User: How does a nanobody grip a helical surface where small hydrophobic patches lie among acidic and basic side chains? The target is a bacterial DUF86 domain-containing protein.

Target sequence: MDWSLIEQKLESLRRSIQRVKEKCPKNAAALGSDYDAQDILSLNLTRAVQMCVDIGTHLVARSEYPPPATMGKTFDILCESGIITADLANRLKKAVGFRNLAVHNYESINWAIVFAIATAHLQDFEEFAKAVVRLNDK

Starting nanobody: EVKLVESGGGLVQPGGSLRLSCAASGFTSEILLMGWYRQTPGKQRDLVADILFEDGADYGDSVKGRFTISRDNTKNTVYLQMNSLKPEDTAVYYCAAAILKDGPRYYWGQGTQVTVSS

Folding the sequences together gives this model.
């Protein structure tokens, strides 16, 4: 287990979350017309999801589970392993859905949904980071 | 030599306030998570509050809205502002700090007594 790499990805996750908080416009309509904020939020939310997946992949690689076929499967395995709750796994899989849309179908992004993620769902990434740090809390 | 030193405990009337402090020293890597747990005799330690970096705070249900955790990373110090104290808050309060380098590891202070009674 490369814990120094996991710590580096947690720090990258923290920076991405902070950037979203700092640059999120006042409301969804403002985000819908602000191309700079759109780029900053989509990039940093995508990075946040990717950091969670990368950390999850490292944790799963030391287990008897086969390599996950999808990003979402990574979180299912972490749940089965007792590392995260089922509720958190489901919320992170929804975040993977956003990341896939942002990477593959940028023109189809609903900026009201991005605004909702940026203002109400950043805690999902923070909860994941705490679950990783709490692995030895038993 | 890793140390966590709590201060600020004591005896207080119901409805009163206390501020706990915990200073961490001797750590050779970044402290990712700091927090407070409490324990009454014969029971397991319960999470009171923790904070990841400087802004990822969580609270136990029984203390939400009454307690505030904060952290000063320049001093590696975590604080717990406890308002509207109740007799149920009587416990030994333990500071905790977690690092991740070389594997997840928690460190604990020796505890400070908080007693809420009329």
């Amino acid at each position: 287990m490369d814990w120094s790499l996991i710590e580096q990805k947690l720090e990258s996750l923290r920076r991405s979350i902070q950037r979203v908080k700092e640059k999120c416009p006042k409301n969804a309509a403002a985000l819908g017309s602000d191309y700079d904020a759109q780029d900053i939020l989509s990039l940093n939310l995508t990075r946040a999801v990717q950091m969670c997946v990368d950390i999850g992949t490292h944790l799963v690689a030391r287990s008897e589970y086969p390599p996950p076929a999808t990003m979402g499967k990574t979180f299912d395995i972490l749940c089965e392993s007792g590392i995260i709750t089922a509720d958190l796994a489901n919320r992170l899989k929804k975040a993977v859905g956003f990341r896939n849309l942002a990477v593959h179908n940028y023109e189809s992004i609903n900026w009201a949904i991005v605004f909702a993620i940026a203002t109400a769902h950043l805690q999902d990434f923070e909860e994941f980071a705490k679950a990783v740090v709490r692995l030895n809390d038993k | 030599e890793v140390k966590l030193v709590e201060s600020g405990g004591g005896l207080v009337q119901p409805g009163g306030s206390l501020r706990l402090s915990c200073a961490a020293s001797g750590f050779t890597s970044e402290i990712l998570l700091m927090g407070w747990y409490r324990q009454t005799p014969g029971k397991q330690r319960d999470l009171v509050a923790d904070i990841l970096f400087e802004d990822g705070a969580d609270y136990g249900d029984s203390v939400k809205g009454r307690f505030t955790i904060s952290r000063d990373n320049t001093k590696n110090t975590v604080y717990l502002q406890m308002n509207s104290l109740k007799p149920e808050d009587t416990a030994v309060y333990y500071c905790a700090a977690a690092i991740l380098k070389d594997g997840p590891r928690y460190y604990w202070g020796q505890g400070t007594q908080v007693t809420v009674s009329s």

Expert: It has to cover those patches while leaving nearby charges paired or in water. All structures and binding effects here are computed, not measured. Numbering is sequential along each chain, not by an antibody scheme.

User: What is the net effect of making L33E, G56Q and L100M together?

Expert: A net loss in predicted binding. Originally, L33 in CDR1 rests against target K130 and V133, G56 in CDR2 makes a backbone hydrogen bond to target K130, and L100 in CDR3 covers target W3, I6 and E7. The variant cannot be placed reliably, and no single change can be blamed. The start remains the current lead.

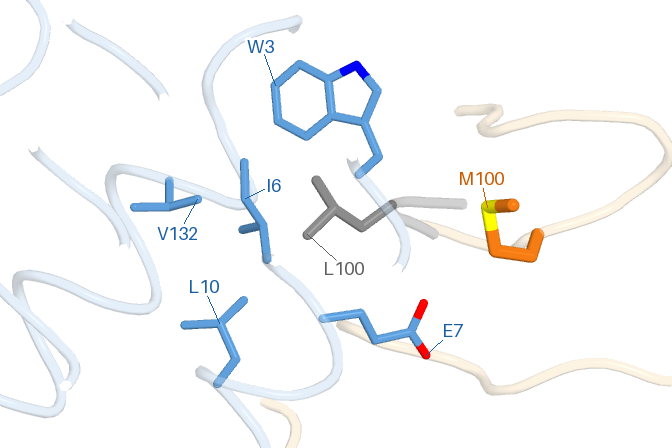
L100M overlaid on the earlier pose, with the old side chain gray, the new one orange and target residues, including W3, I6 and E7, blue. The close-ups each come from a single predicted structure, whose polar contacts are dashed; a bond that most other predictions lack is treated as absent in the text.

User: Suppose P104M goes in. What happens to binding?

Expert: Predicted binding decreases. P104 in CDR3 lies against target W3 and L135, whereas methionine yields no trustworthy pose. Proline's ring may help shape the loop.

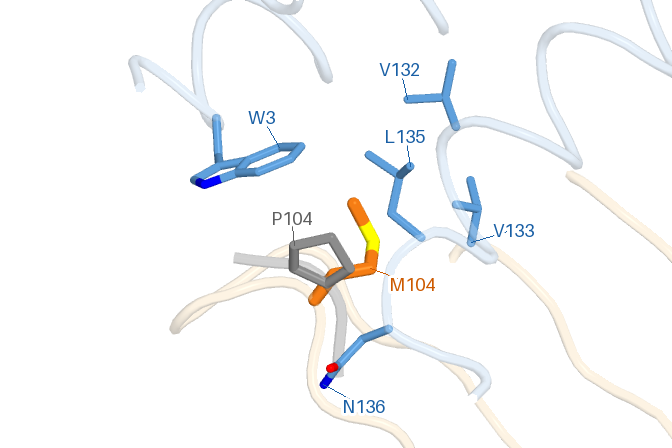
P104M overlaid on the earlier pose, near target W3 and L135.

User: Describe how affinity responds to L32Y, L52Y and G103F.

Expert: Predicted affinity falls. L32 in CDR1 touches target E7 and V133, L52 in CDR2 meets target A129 and K130, and G103 in CDR3 grazes target W3. The aromatic rings may crowd the interface, but there is no dependable pose to confirm it.

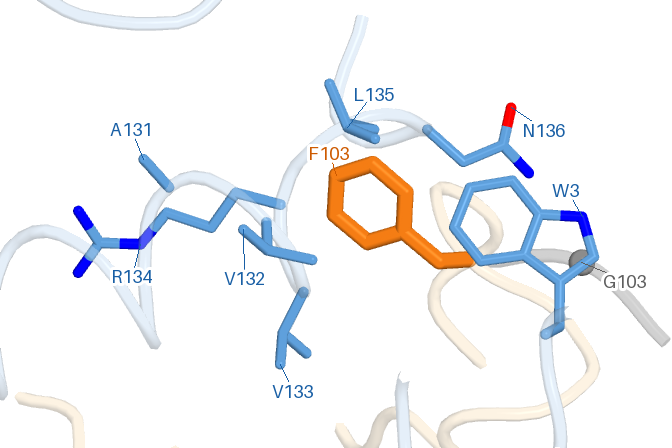
G103F overlaid on the earlier pose, near target W3, V133 and L135.

User: True or false: E30L, L32Y and D58Y together weaken binding.

Expert: True, it is predicted to weaken. Replacing E30 in CDR1 removes a negative charge near target E7 and E11, but replacing D58 in CDR2 forfeits salt bridges to target K130 and R134. The new contacts are uncertain, as is each change's share.

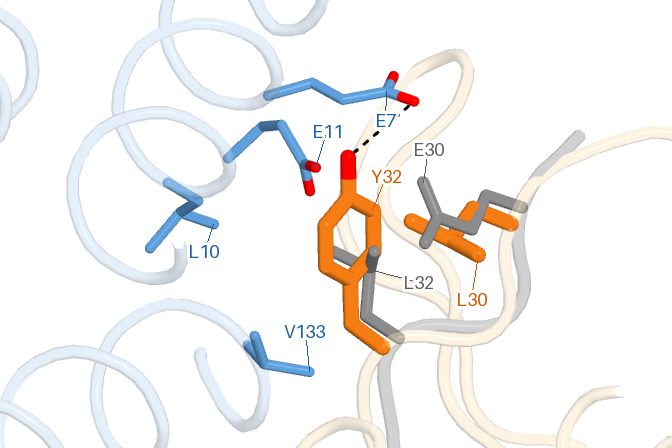
L32Y and E30L beside target E7, L10, E11 and V133.

User: Would the G56F variant bind better or worse than the current lead?

Expert: Far better, by prediction, and it becomes the current lead. Glycine offered a backbone hydrogen bond, while phenylalanine spreads across target Q123, E126, E127 and K130. These polar side chains have hydrocarbon stems that plausibly support the ring. Elsewhere, binder E30 gains a salt bridge to target R14 and leaves E7, while binder L32 and L52 reach target L10 and E126, respectively.

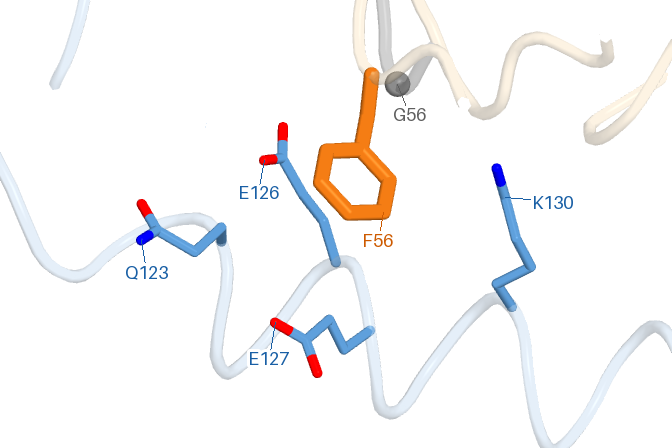
G56F among target Q123, E126, E127 and K130.

User: What net effect does L52Q have on that lead?

Expert: A large predicted loss. L52 nestles against target E126, A129 and K130, and glutamine gives no reliable pose. A polar amide probably pays a price for shedding water there.

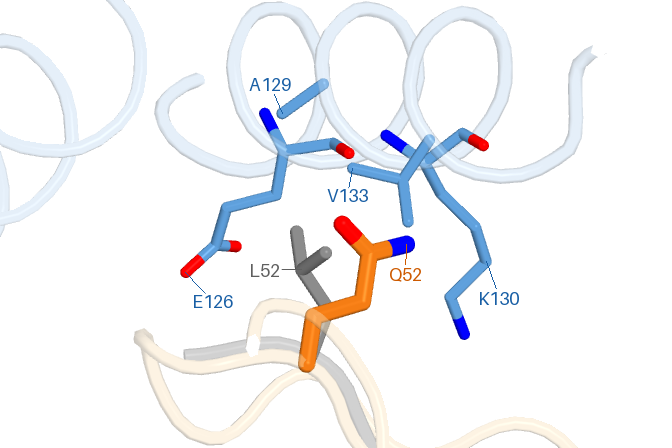
L52Q overlaid on the earlier pose, near target E126, A129 and K130.

User: What happens with L32Y, L52Y and A98V?

Expert: Modelled binding decreases sharply. Y32 keeps leucine's contact with target L10 and hydrogen-bonds to E7, Y52 retains its neighbours, and V98 in CDR3 presses on target V133, which alanine only brushed. However, F53 in CDR2 loses target I17, E126 and A129. The added bulk may displace that ring, outweighing the local gains.

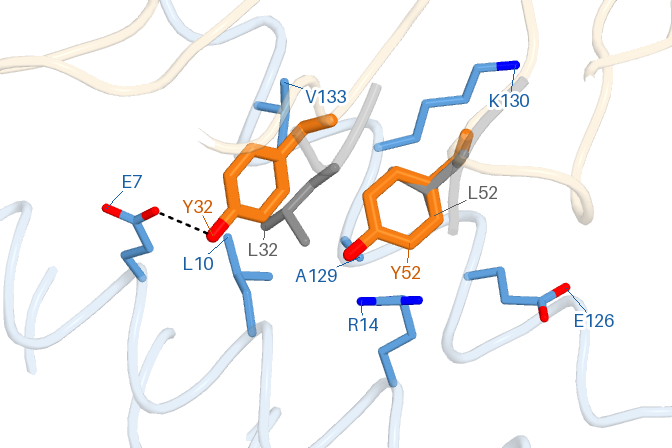
L52Y and L32Y with target E7, L10, E126, A129 and K130.

User: How does affinity respond to F56S?

Expert: Predicted affinity falls. Serine restores the backbone hydrogen bond to target K130 and still touches E126, but gives up the ring's broader coverage. With glycine also behind phenylalanine, coverage appears to matter more than that bond.

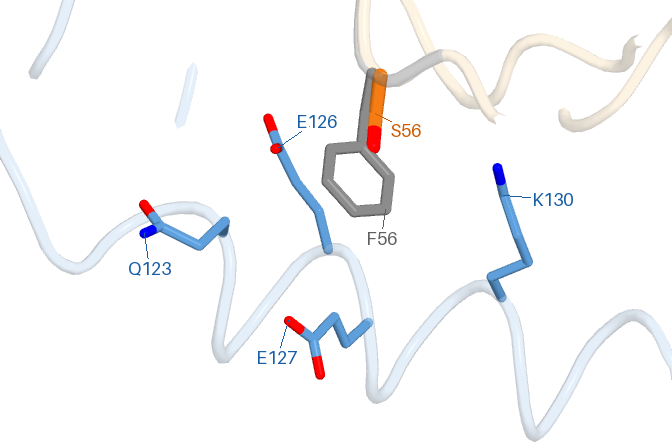
F56S beside target Q123, E126, E127 and K130.

User: True or false: combining L100F, P104A and Y106K makes a weaker binder.

Expert: True, in the prediction. Within CDR3, F100 adds target I6 and L10, A104 trades target L135 for N136, and K106 forms a salt bridge with target D137 where tyrosine skimmed R134. Binder R71 also comes near the like-charged target R14. That repulsion or the missing proline could contribute, but the contacts do not settle it.

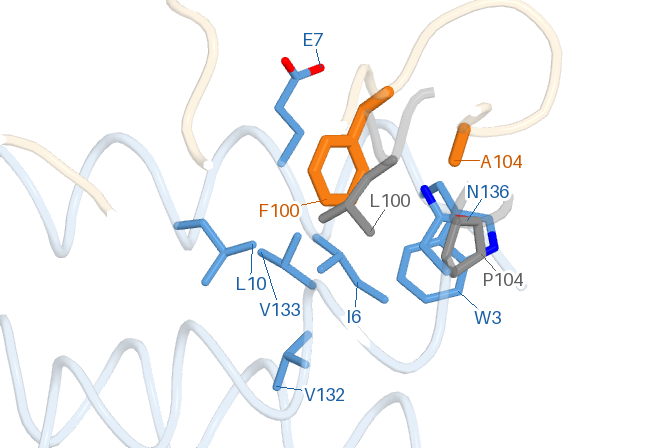
L100F and P104A with target W3, I6, L10 and N136.

User: Would P104G alone bind better or worse?

Expert: Worse, as modelled. Glycine exchanges proline's contacts with target W3 and L135 for a backbone hydrogen bond to N136, and binder G103 gains one to target W3. These apparently cannot repay the lost packing and a floppier loop.

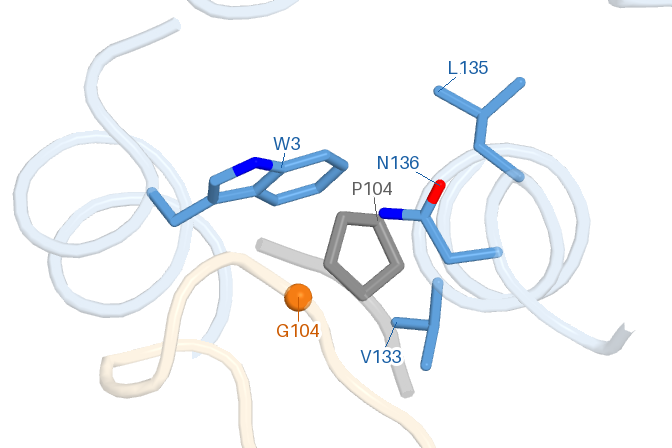
P104G near target W3, L135 and N136.

User: What is the net effect of L100I?

Expert: A net gain in predicted binding, so it joins G56F in the current lead. Isoleucine keeps leucine's contacts with target W3, E7 and V133 and adds L10 and V132. The two are the same size, so branching nearer the backbone probably fits this hydrophobic patch better.

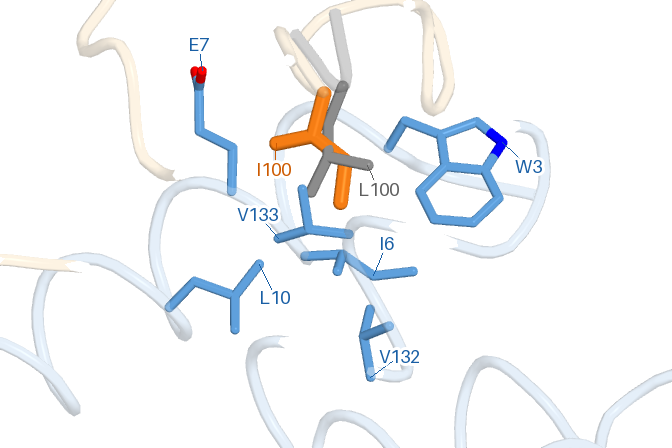
L100I against target W3, E7, L10, V132 and V133.

User: If F53E is introduced, what happens?

Expert: Predicted binding drops steeply. The ring lies across target R14, I17, E126 and A129. Glutamate keeps only R14, forming a salt bridge, and sits near the negative target E11. Binder E54 meanwhile loses its own bridge to R14, so the variant seems to sacrifice packing just to swap that arginine's partner.

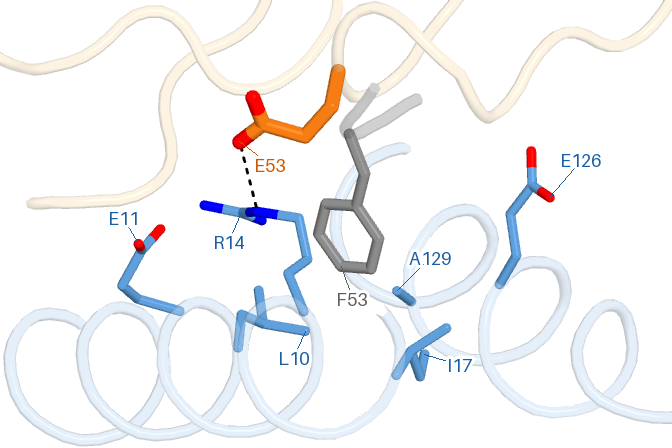
F53E among target E11, R14, I17 and A129.

User: Describe the effect of D50W on affinity.

Expert: Predicted affinity falls a long way. D50 in CDR2 forms salt bridges with target K130 and R134. Tryptophan gives no credible pose, probably because it both removes the complementary charge and demands more room.

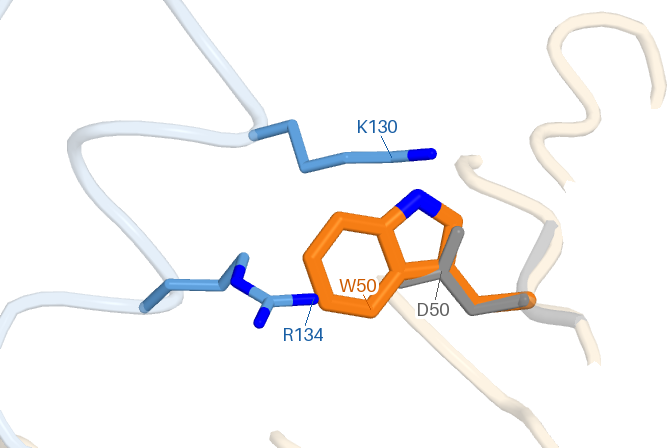
D50W overlaid on the earlier pose, near target K130 and R134.

User: True or false: E30P, K101R and R105K together weaken binding.

Expert: False, predicted binding strengthens, and all three enter the current lead. P30 rests on target E7 and E11, giving up glutamate's bridge to R14 but also its repulsion from E11. R101 in CDR3 keeps lysine's backbone hydrogen bond with target S4 and adds a salt bridge to E7. Binder position 105 makes no lasting contact either way. Better charge matching is a reasonable inference, though no change is isolated.

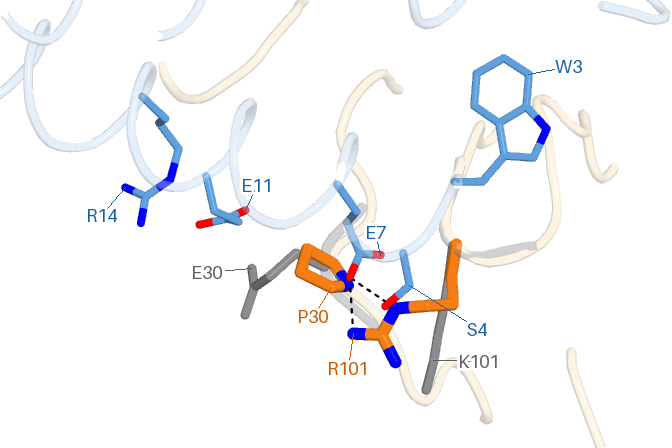
K101R and E30P with target S4, E7, E11 and R14.

User: Would P104V bind better or worse than the current lead?

Expert: Worse, by prediction. Valine keeps target W3 but touches V133 instead of L135. Binder R101 loses its backbone bond to target S4, while binder I100 and P30 lose target V132 and E11, respectively. This suggests that proline positions the surrounding loop.

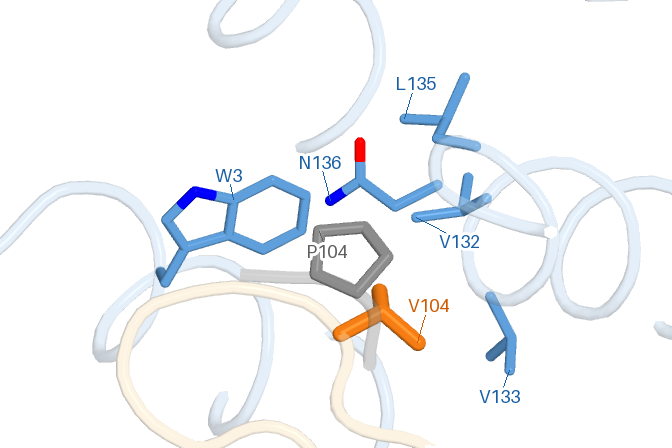
P104V near target W3, V133 and L135.

User: Which design ranks highest overall?

Expert: The one carrying E30P, G56F, L100I, K101R and R105K. Its interface is confidently modelled, and its predicted binding is far better than the start's.

Final nanobody: EVKLVESGGGLVQPGGSLRLSCAASGFTSPILLMGWYRQTPGKQRDLVADILFEDFADYGDSVKGRFTISRDNTKNTVYLQMNSLKPEDTAVYYCAAAIIRDGPKYYWGQGTQVTVSS

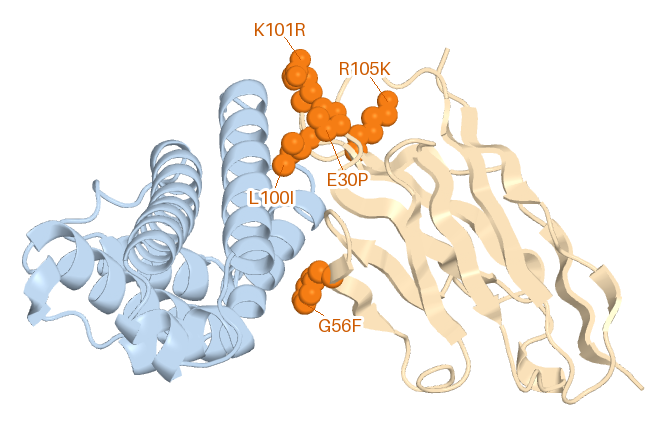
The whole final complex, with the target pale blue, the binder pale orange and side chains that differ from the start as orange spheres.

User: What does this target want from a binder?

Expert: In CDR2, the predictions favor phenylalanine at 53 and 56 and leucine at 52, covering target I17, A129 and the stems of nearby charged residues. Around them, they favor acids facing bases: binder D50 and D58 at target K130, with D50 also reaching R134, and binder E54 and D55 at target R14 and K21, respectively.

In CDR3, they favor isoleucine at 100 against target W3, L10 and V132, and proline at 104 over methionine, glycine or valine. Near target E7 and E11, a neutral binder residue 30 and a positive 101 are favored, on evidence from a combined variant.

They disfavor polar replacements at binder 52, 53 and 56, tryptophan at 50 and, less certainly, tyrosines at 32 and 52. An extra hydrogen bond or salt bridge is generally a poor trade here when it costs hydrophobic packing.